Interviewer: The target is the antitoxin VbhA domain-containing protein from Nocardia: MPDQRSTKWQQSYPELYAELTPAQQQALDQTLGSHALDGMEPDRDLVSDLVDWITGKIDEATYNERAAARAHRSSTTG

The starting minibinder is: MKLSLSELERLIEEADDELSRFILRIILEKMEYIERNYKKITLDEVREIYRLARKFLAELNGDEVSPEIKERVKSYIHAFFFLIFLRQ

Structure prediction before any mutation:
Amino acid sequence: MPDQRSTKWQQSYPELYAELTPAQQQALDQTLGSHALDGMEPDRDLVSDLVDWITGKIDEATYNERAAARAHRSSTTG
Amino acid sequence: MKLSLSELERLIEEADDELSRFILRIILEKMEYIERNYKKITLDEVREIYRLARKFLAELNGDEVSPEIKERVKSYIHAFFFLIFLRQ
């Protein structure tokens, strides 16, 4: 019985957490939990980019480019 | 896995007002300290950076700081701490 203490973050992003090692999952829990205050809460796309970066799918430059693109997308109401 | 401080330096240069630049420079100085001393980082040091970042993102509302700069700062700080916590 894997009654691991699933965090609300792991429940919110199960597909993204599945790509991570246990150490990476713990680090992500700490990262997301450390910003419980307003103004720092990431959206799903930010968490997805974090996972892509830490697992090596993208580099730092691409991660930073995606952050700028996310701000541009959110200013576009579609 | 490495995270360069150059992105934060660019964000400081791109900020439109002196208060934003001042806060971001303090954050940069604290991150430089953490990078040099990560084996001895305390939880209080981490919390201090988050407190400053929250001031920047929440208190500098309106037209003074662009949404792009705010998102880039938020994304950078998350990546910074993800790496710090992974190294622990």

Designer: Every structure and effect here is a computed prediction, unconfirmed by experiment.

Interviewer: What does Ser75Ala+His78Ala do in the binder's fourth helix?

Designer: Ser75 hydrogen-bonds to target Tyr63 and Arg70, while His78 lies among target His35, Met40, Pro42, Leu46 and Leu50. Predicted affinity increases, making this candidate the current lead. Ala75 keeps its backbone bond to Tyr63, and Ala78 touches only Leu50. Smaller side chains may let the binder settle differently, since its Arg47 and Arg54 gain hydrogen bonds.

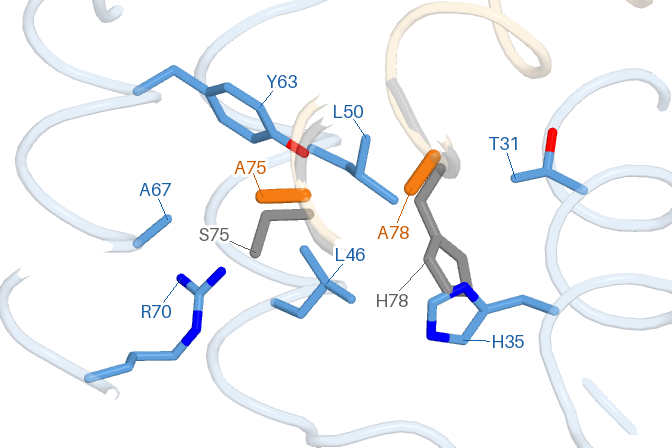
Ser75Ala+His78Ala near target His35, Leu50 and Tyr63, with old side chains gray, new ones orange and target residues blue. In every panel, a dashed line is a polar contact in that particular model; the discussion ignores those that don't recur across predictions.

Interviewer: And Arg54Leu+Ala58Ser, in the third helix?

Designer: Arg54 bonds to the backbone of target His35, and Ala58 grazes target Leu37. The pair is computed to be unfavorable, so the current lead stays. Both new residues reach target Met40, but leucine's side chain cannot hydrogen-bond, which may be the cost.

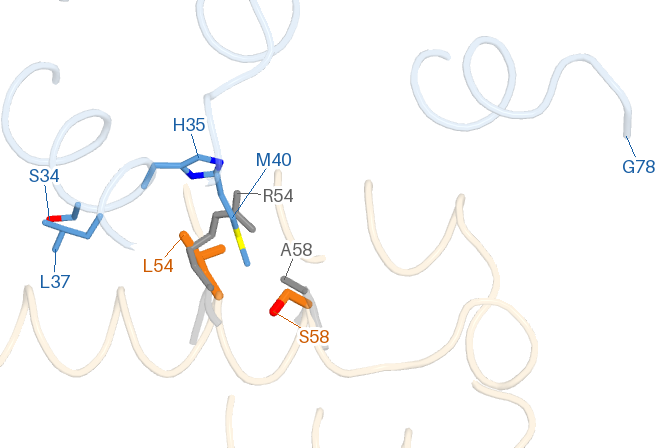
Arg54Leu+Ala58Ser near target His35, Leu37 and Met40.

Interviewer: What about Ala79Leu+Phe82Leu, in the fourth helix?

Designer: Ala79 rests on target Trp53 and Tyr63, and Phe82 on target Ala27, Leu28, Leu50 and Ile54. Predicted affinity decreases sharply. Both leucines find hydrophobic partners, but the binder's N-terminus loses Trp53 and Ile54, suggesting that the reshaped surface fits poorly.

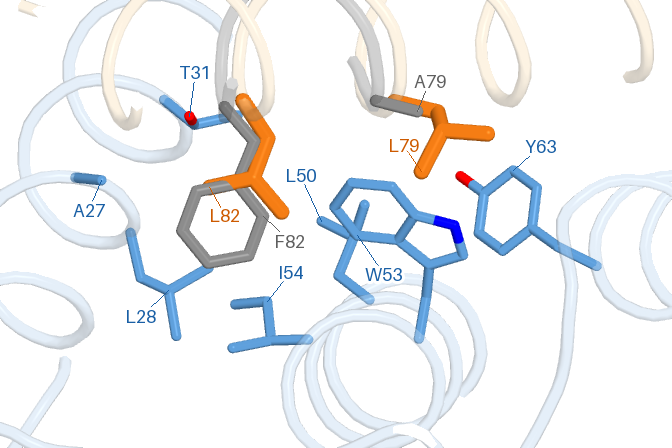
Ala79Leu+Phe82Leu near target Leu50, Trp53 and Tyr63.

Interviewer: How does Tyr50Met+Glu68Arg fare?

Designer: Third-helix Tyr50 lies against target Thr31 and Ser34 and hydrogen-bonds to His35; fourth-helix Glu68 bonds to target His72. The result is computed to be strongly unfavorable. Met50 keeps only Ser34, and Arg68 only target Ala71. Losing both hydrogen bonds plausibly contributes.

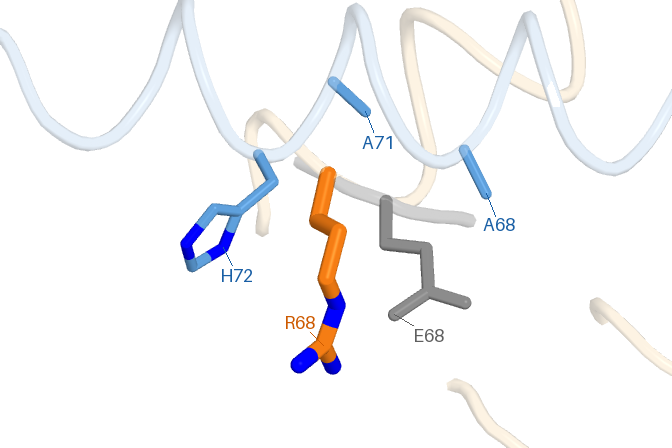
Glu68Arg near target Ala68, Ala71 and His72.

Interviewer: Does Arg51Leu+Ala75Ile change anything?

Designer: Third-helix Arg51 leans on target Ser34, and Ala75 on target Tyr63. Predicted affinity decreases. Ile75 adds target Leu46 and Ala67, but Leu51 hardly reaches Ser34, and binder Glu71 loses its salt bridge to target Arg70. The added bulk may displace its neighbors.

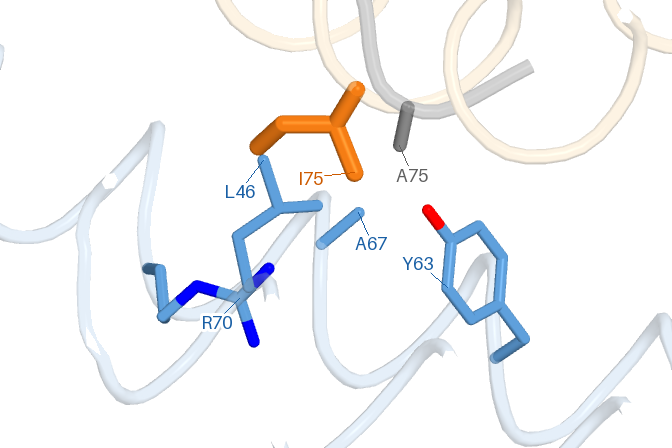
Ala75Ile near target Leu46, Tyr63 and Ala67.

Interviewer: What happens with Arg47Lys+Arg54Lys, both in the third helix?

Designer: These arginines hydrogen-bond to target Gln30 and His35, respectively. The swap is computed to be unfavorable. Lys47 only brushes Gln30, and Lys54 bonds to the backbone of target Ser34 instead. Charge is preserved, so arginine's reach and branched tip probably matter.

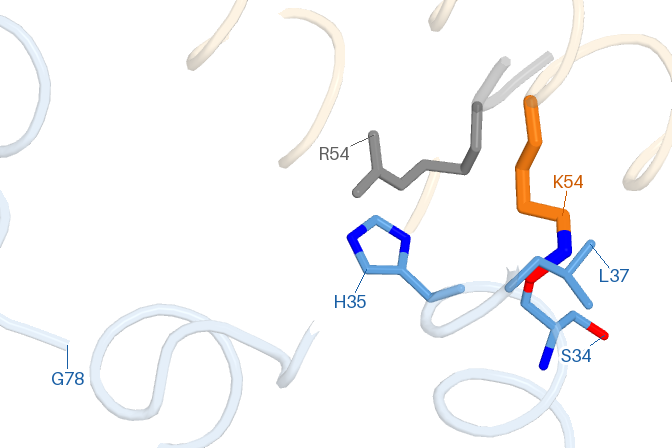
Arg54Lys near target Ser34, His35 and Leu37.

Interviewer: And Glu68Ala+Ala78Ile?

Designer: Glu68 bonds to target His72, and Ala78 touches target Leu50. Predicted affinity decreases. Ala68 cannot keep that bond. Ile78 adds target Thr31, His35 and Leu46, but binder Phe82 loses Leu50, so filling this space may disturb the packing nearby.

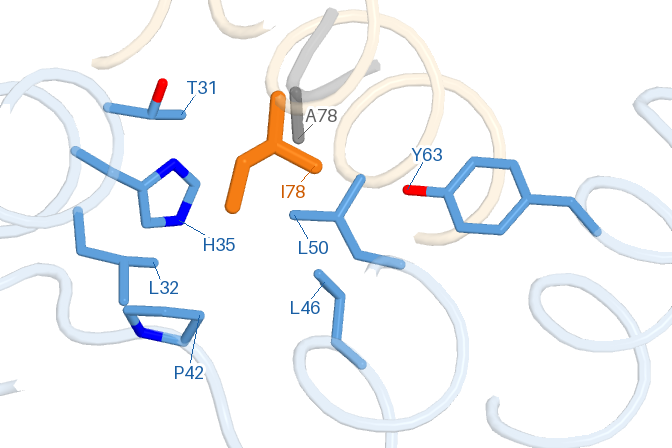
Ala78Ile near target Thr31, His35, Leu46 and Leu50.

Interviewer: What about Leu3Val+Glu7Arg, near the binder's N-terminus?

Designer: Leu3, in the opening loop, touches target Trp53 and Glu60; first-helix Glu7 just reaches Glu60 and Asn64. Predicted affinity increases, and this becomes the current lead. Val3 retains Trp53, while Arg7 forms a salt bridge with Glu60. Turning repulsion into attraction is the likely gain, though neither replacement appears alone.

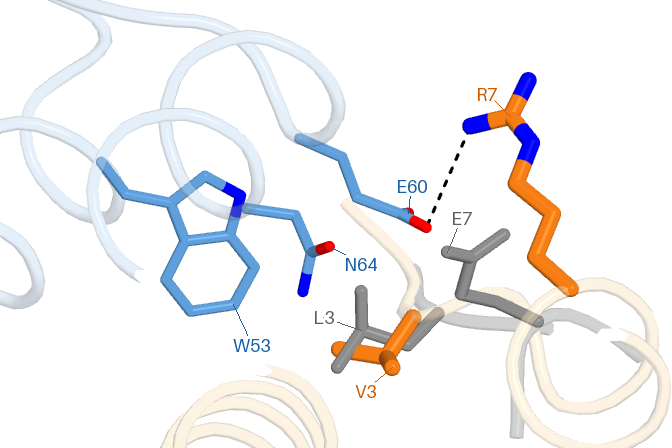
Leu3Val+Glu7Arg near target Trp53, Glu60 and Asn64.

Interviewer: How does Arg7Lys+Tyr76Trp compare?

Designer: Arg7 pairs with target Glu60, and fourth-helix Tyr76 lies against Glu60 and Asn64. This is computed to be unfavorable, so the current lead stands. Both replacements keep those contacts. Binder Arg72 loses a backbone bond to Asn64, but the contacts explain little else.

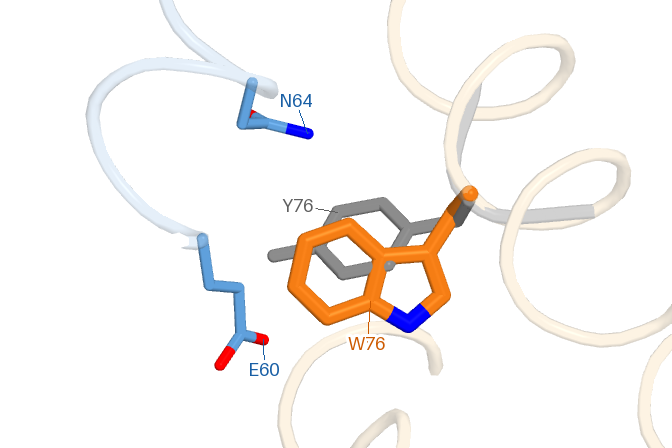
Tyr76Trp near target Glu60 and Asn64.

Interviewer: And Glu71Ala+Lys74Ser, in the fourth helix?

Designer: Glu71 forms a salt bridge with target Arg70, though it sits near the like-charged Asp43. Lys74 touches target His35 and Leu46 and bonds to Thr77's backbone. Predicted affinity decreases. The short replacements hardly reach the target, and the lost contacts seemingly outweigh any relief from repulsion.

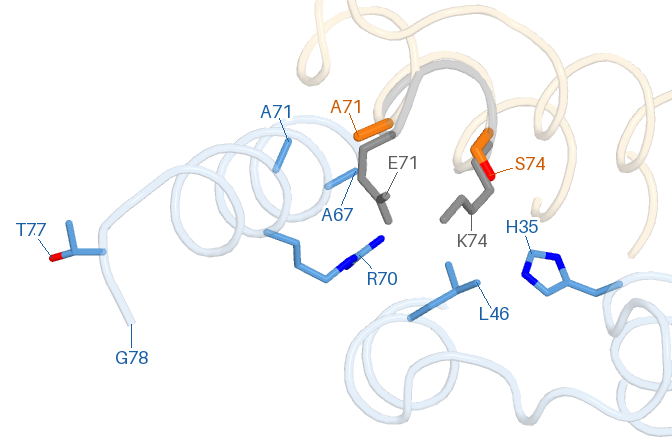
Glu71Ala+Lys74Ser near target His35, Leu46, Arg70 and Thr77.

Interviewer: What does Ala75Gly+Phe81Tyr do in that helix?

Designer: Ala75 sits against target Tyr63, while Phe81 skims target Thr31. Predicted affinity decreases greatly. Gly75 retains only the backbone bond, Tyr81 has no stable partner, and the binder's N-terminus leaves target Trp53. Glycine removes a methyl group and may also loosen the helix.

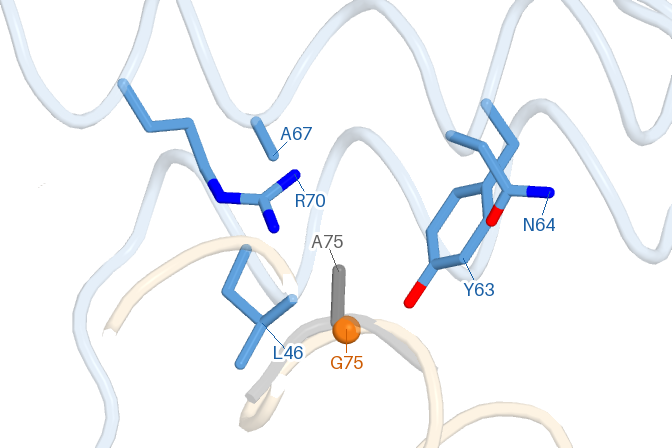
Ala75Gly near target Tyr63 and Ala67.

Interviewer: What about Glu71Asp+Leu86Met?

Designer: Glu71 pairs with target Arg70. Leu86, near the fourth helix's end, covers target Ala23, Gln24, Ala27 and Ile54. The combination is computed to be highly unfavorable. Asp71 loses the salt bridge, probably being too short, and unbranched Met86 gives up Ala23 and Ile54.

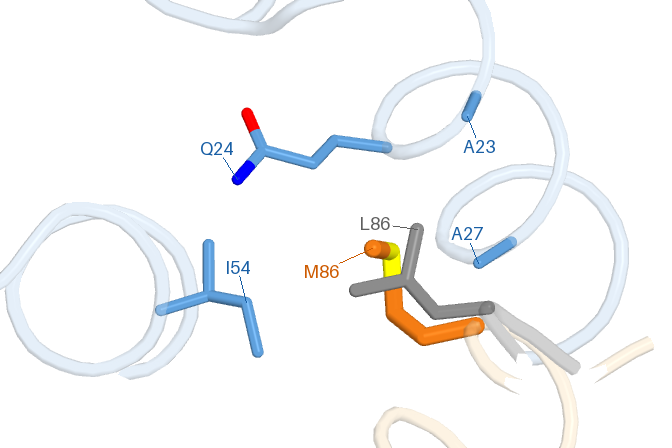
Leu86Met near target Ala23, Gln24, Ala27 and Ile54.

Interviewer: And Arg54Gln+Leu83Gly?

Designer: Arg54 now bonds to both the backbone and side chain of target His35, and fourth-helix Leu83 rests on target Trp53. There is a large decrease in predicted affinity. Gln54 touches His35 without either bond, and Gly83 has no lasting contact. A polar anchor and hydrophobic cover vanish together, and either could be responsible.

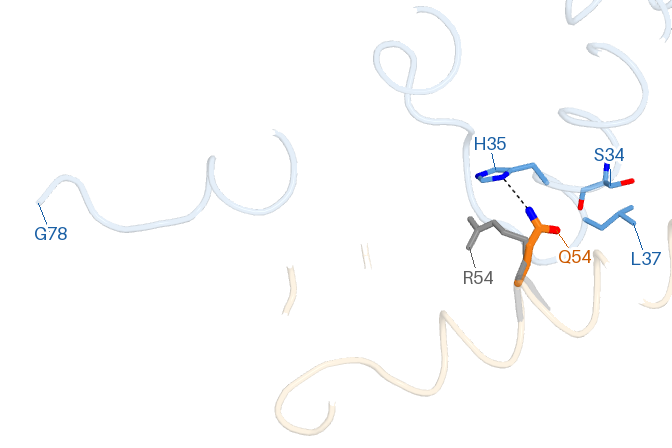
Arg54Gln near target Ser34, His35 and Leu37.

Interviewer: How does Arg72Met+Phe85Leu fare, in the fourth helix?

Designer: Arg72 hydrogen-bonds to target Asn64 and pairs with Glu65; Phe85 spans target Ala27, Gln30 and Thr31. Predicted affinity decreases steeply. Met72 touches only target Ala68, Leu85 loses Thr31, and binder Arg7's salt bridge breaks. Neutral methionine seems a poor match for this polar patch.

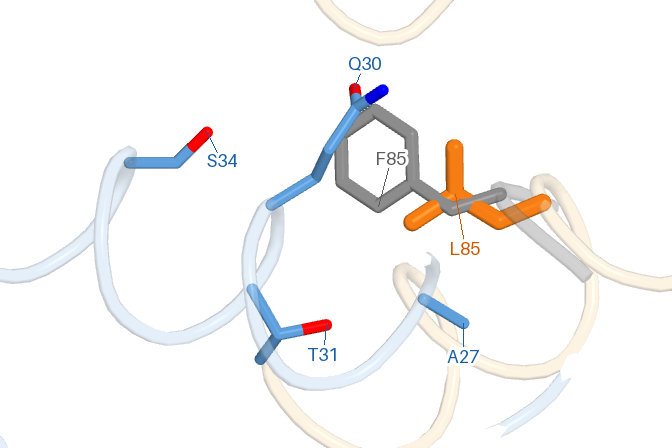
Phe85Leu near target Ala27, Gln30 and Thr31.

Interviewer: What happens with Ala75Val+Phe85Tyr?

Designer: Ala75 meets target Tyr63, and Phe85 covers target Ala27, Gln30 and Thr31. The pair is computed to be very unfavorable. The binder cannot be placed reliably, so contacts offer no explanation. Valine may crowd Tyr63, although the larger isoleucine did fit there.

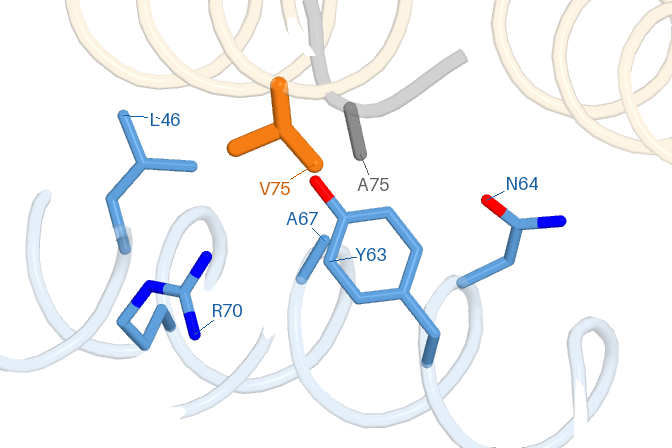
Ala75Val near target Leu46, Tyr63 and Ala67.

Interviewer: And Tyr50Asp+Phe85Tyr?

Designer: Tyr50 bonds to target His35, and both rings touch target Thr31. Predicted affinity decreases. Asp50 bonds to target Ser34 instead, while binder Arg47 and Arg54 each lose a hydrogen bond, as they did with Met50. Tyr85 keeps phenylalanine's contacts, so suspicion falls on the missing ring at 50.

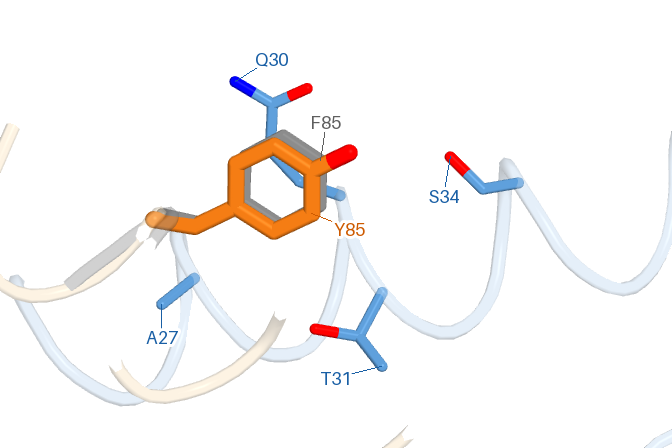
Phe85Tyr near target Ala27, Gln30 and Thr31.

Interviewer: What about Ala75Lys+Ala79Leu?

Designer: Both alanines face target Tyr63, and Ala79 also touches Trp53. This is computed to be strongly unfavorable, and no dependable binding arrangement emerges. Two large side chains probably lack room against those rings.

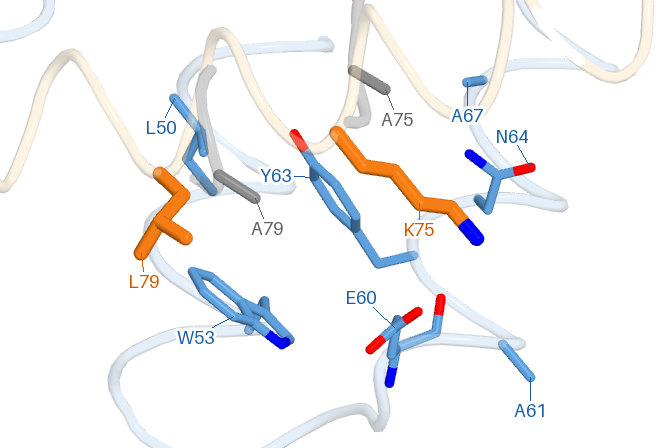
Ala75Lys+Ala79Leu laid onto the earlier design's pose, near target Trp53 and Tyr63.

Interviewer: And Leu83Lys+Leu86Val?

Designer: Leu83 lies on target Trp53, and Leu86 reaches from target Ala23 to Ile54. Predicted affinity decreases substantially. Lys83 scarcely meets Trp53, Val86 loses Ala23, and binder Arg7's salt bridge disappears. A charged residue and a shorter one likely cover this hydrophobic surface less well.

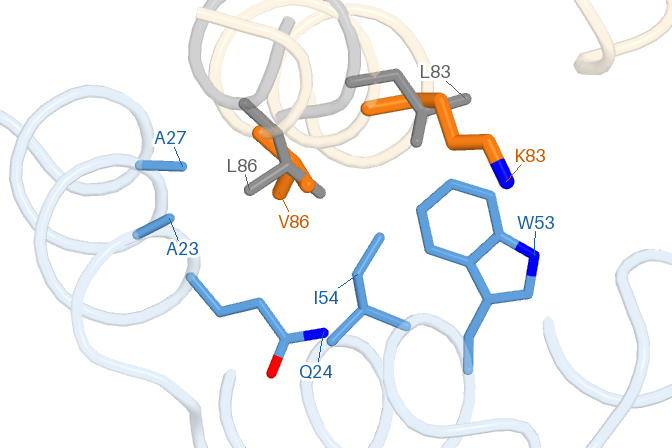
Leu83Lys+Leu86Val near target Ala23, Trp53 and Ile54.

Interviewer: Which candidate comes out best overall?

Designer: The one carrying Leu3Val+Glu7Arg+Ser75Ala+His78Ala, with a confidently modelled interface and predicted affinity far above the start: MKVSLSRLERLIEEADDELSRFILRIILEKMEYIERNYKKITLDEVREIYRLARKFLAELNGDEVSPEIKERVKAYIAAFFFLIFLRQ

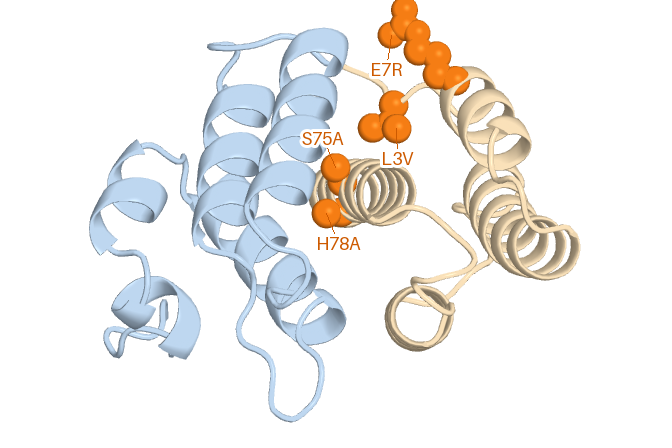
The final complex, with the target pale blue, the binder pale orange and side chains that differ from the start as orange spheres.

Interviewer: What does this target want from a binder?

Designer: Replacements come in pairs, so individual roles are inferred. The predictions favor a fourth helix with alanines at 75, 78 and 79, close against target Leu50, Trp53 and Tyr63. Beyond them, large hydrophobic residues, Phe82, Leu83, Phe85 and Leu86, cover the surface around target Ala27, Trp53 and Ile54.

Around that core, they favor long charged or hydrogen-bonding side chains: binder Arg7 for target Glu60, Glu71 for Arg70, Arg72 for Asn64 and Glu65, Arg47 for Gln30, and Tyr50, Arg54 and Lys74 around His35. They argue against enlarging the alanines, putting glycine in the fourth helix, trimming the hydrophobic residues or shortening the polar ones, even when charge is preserved.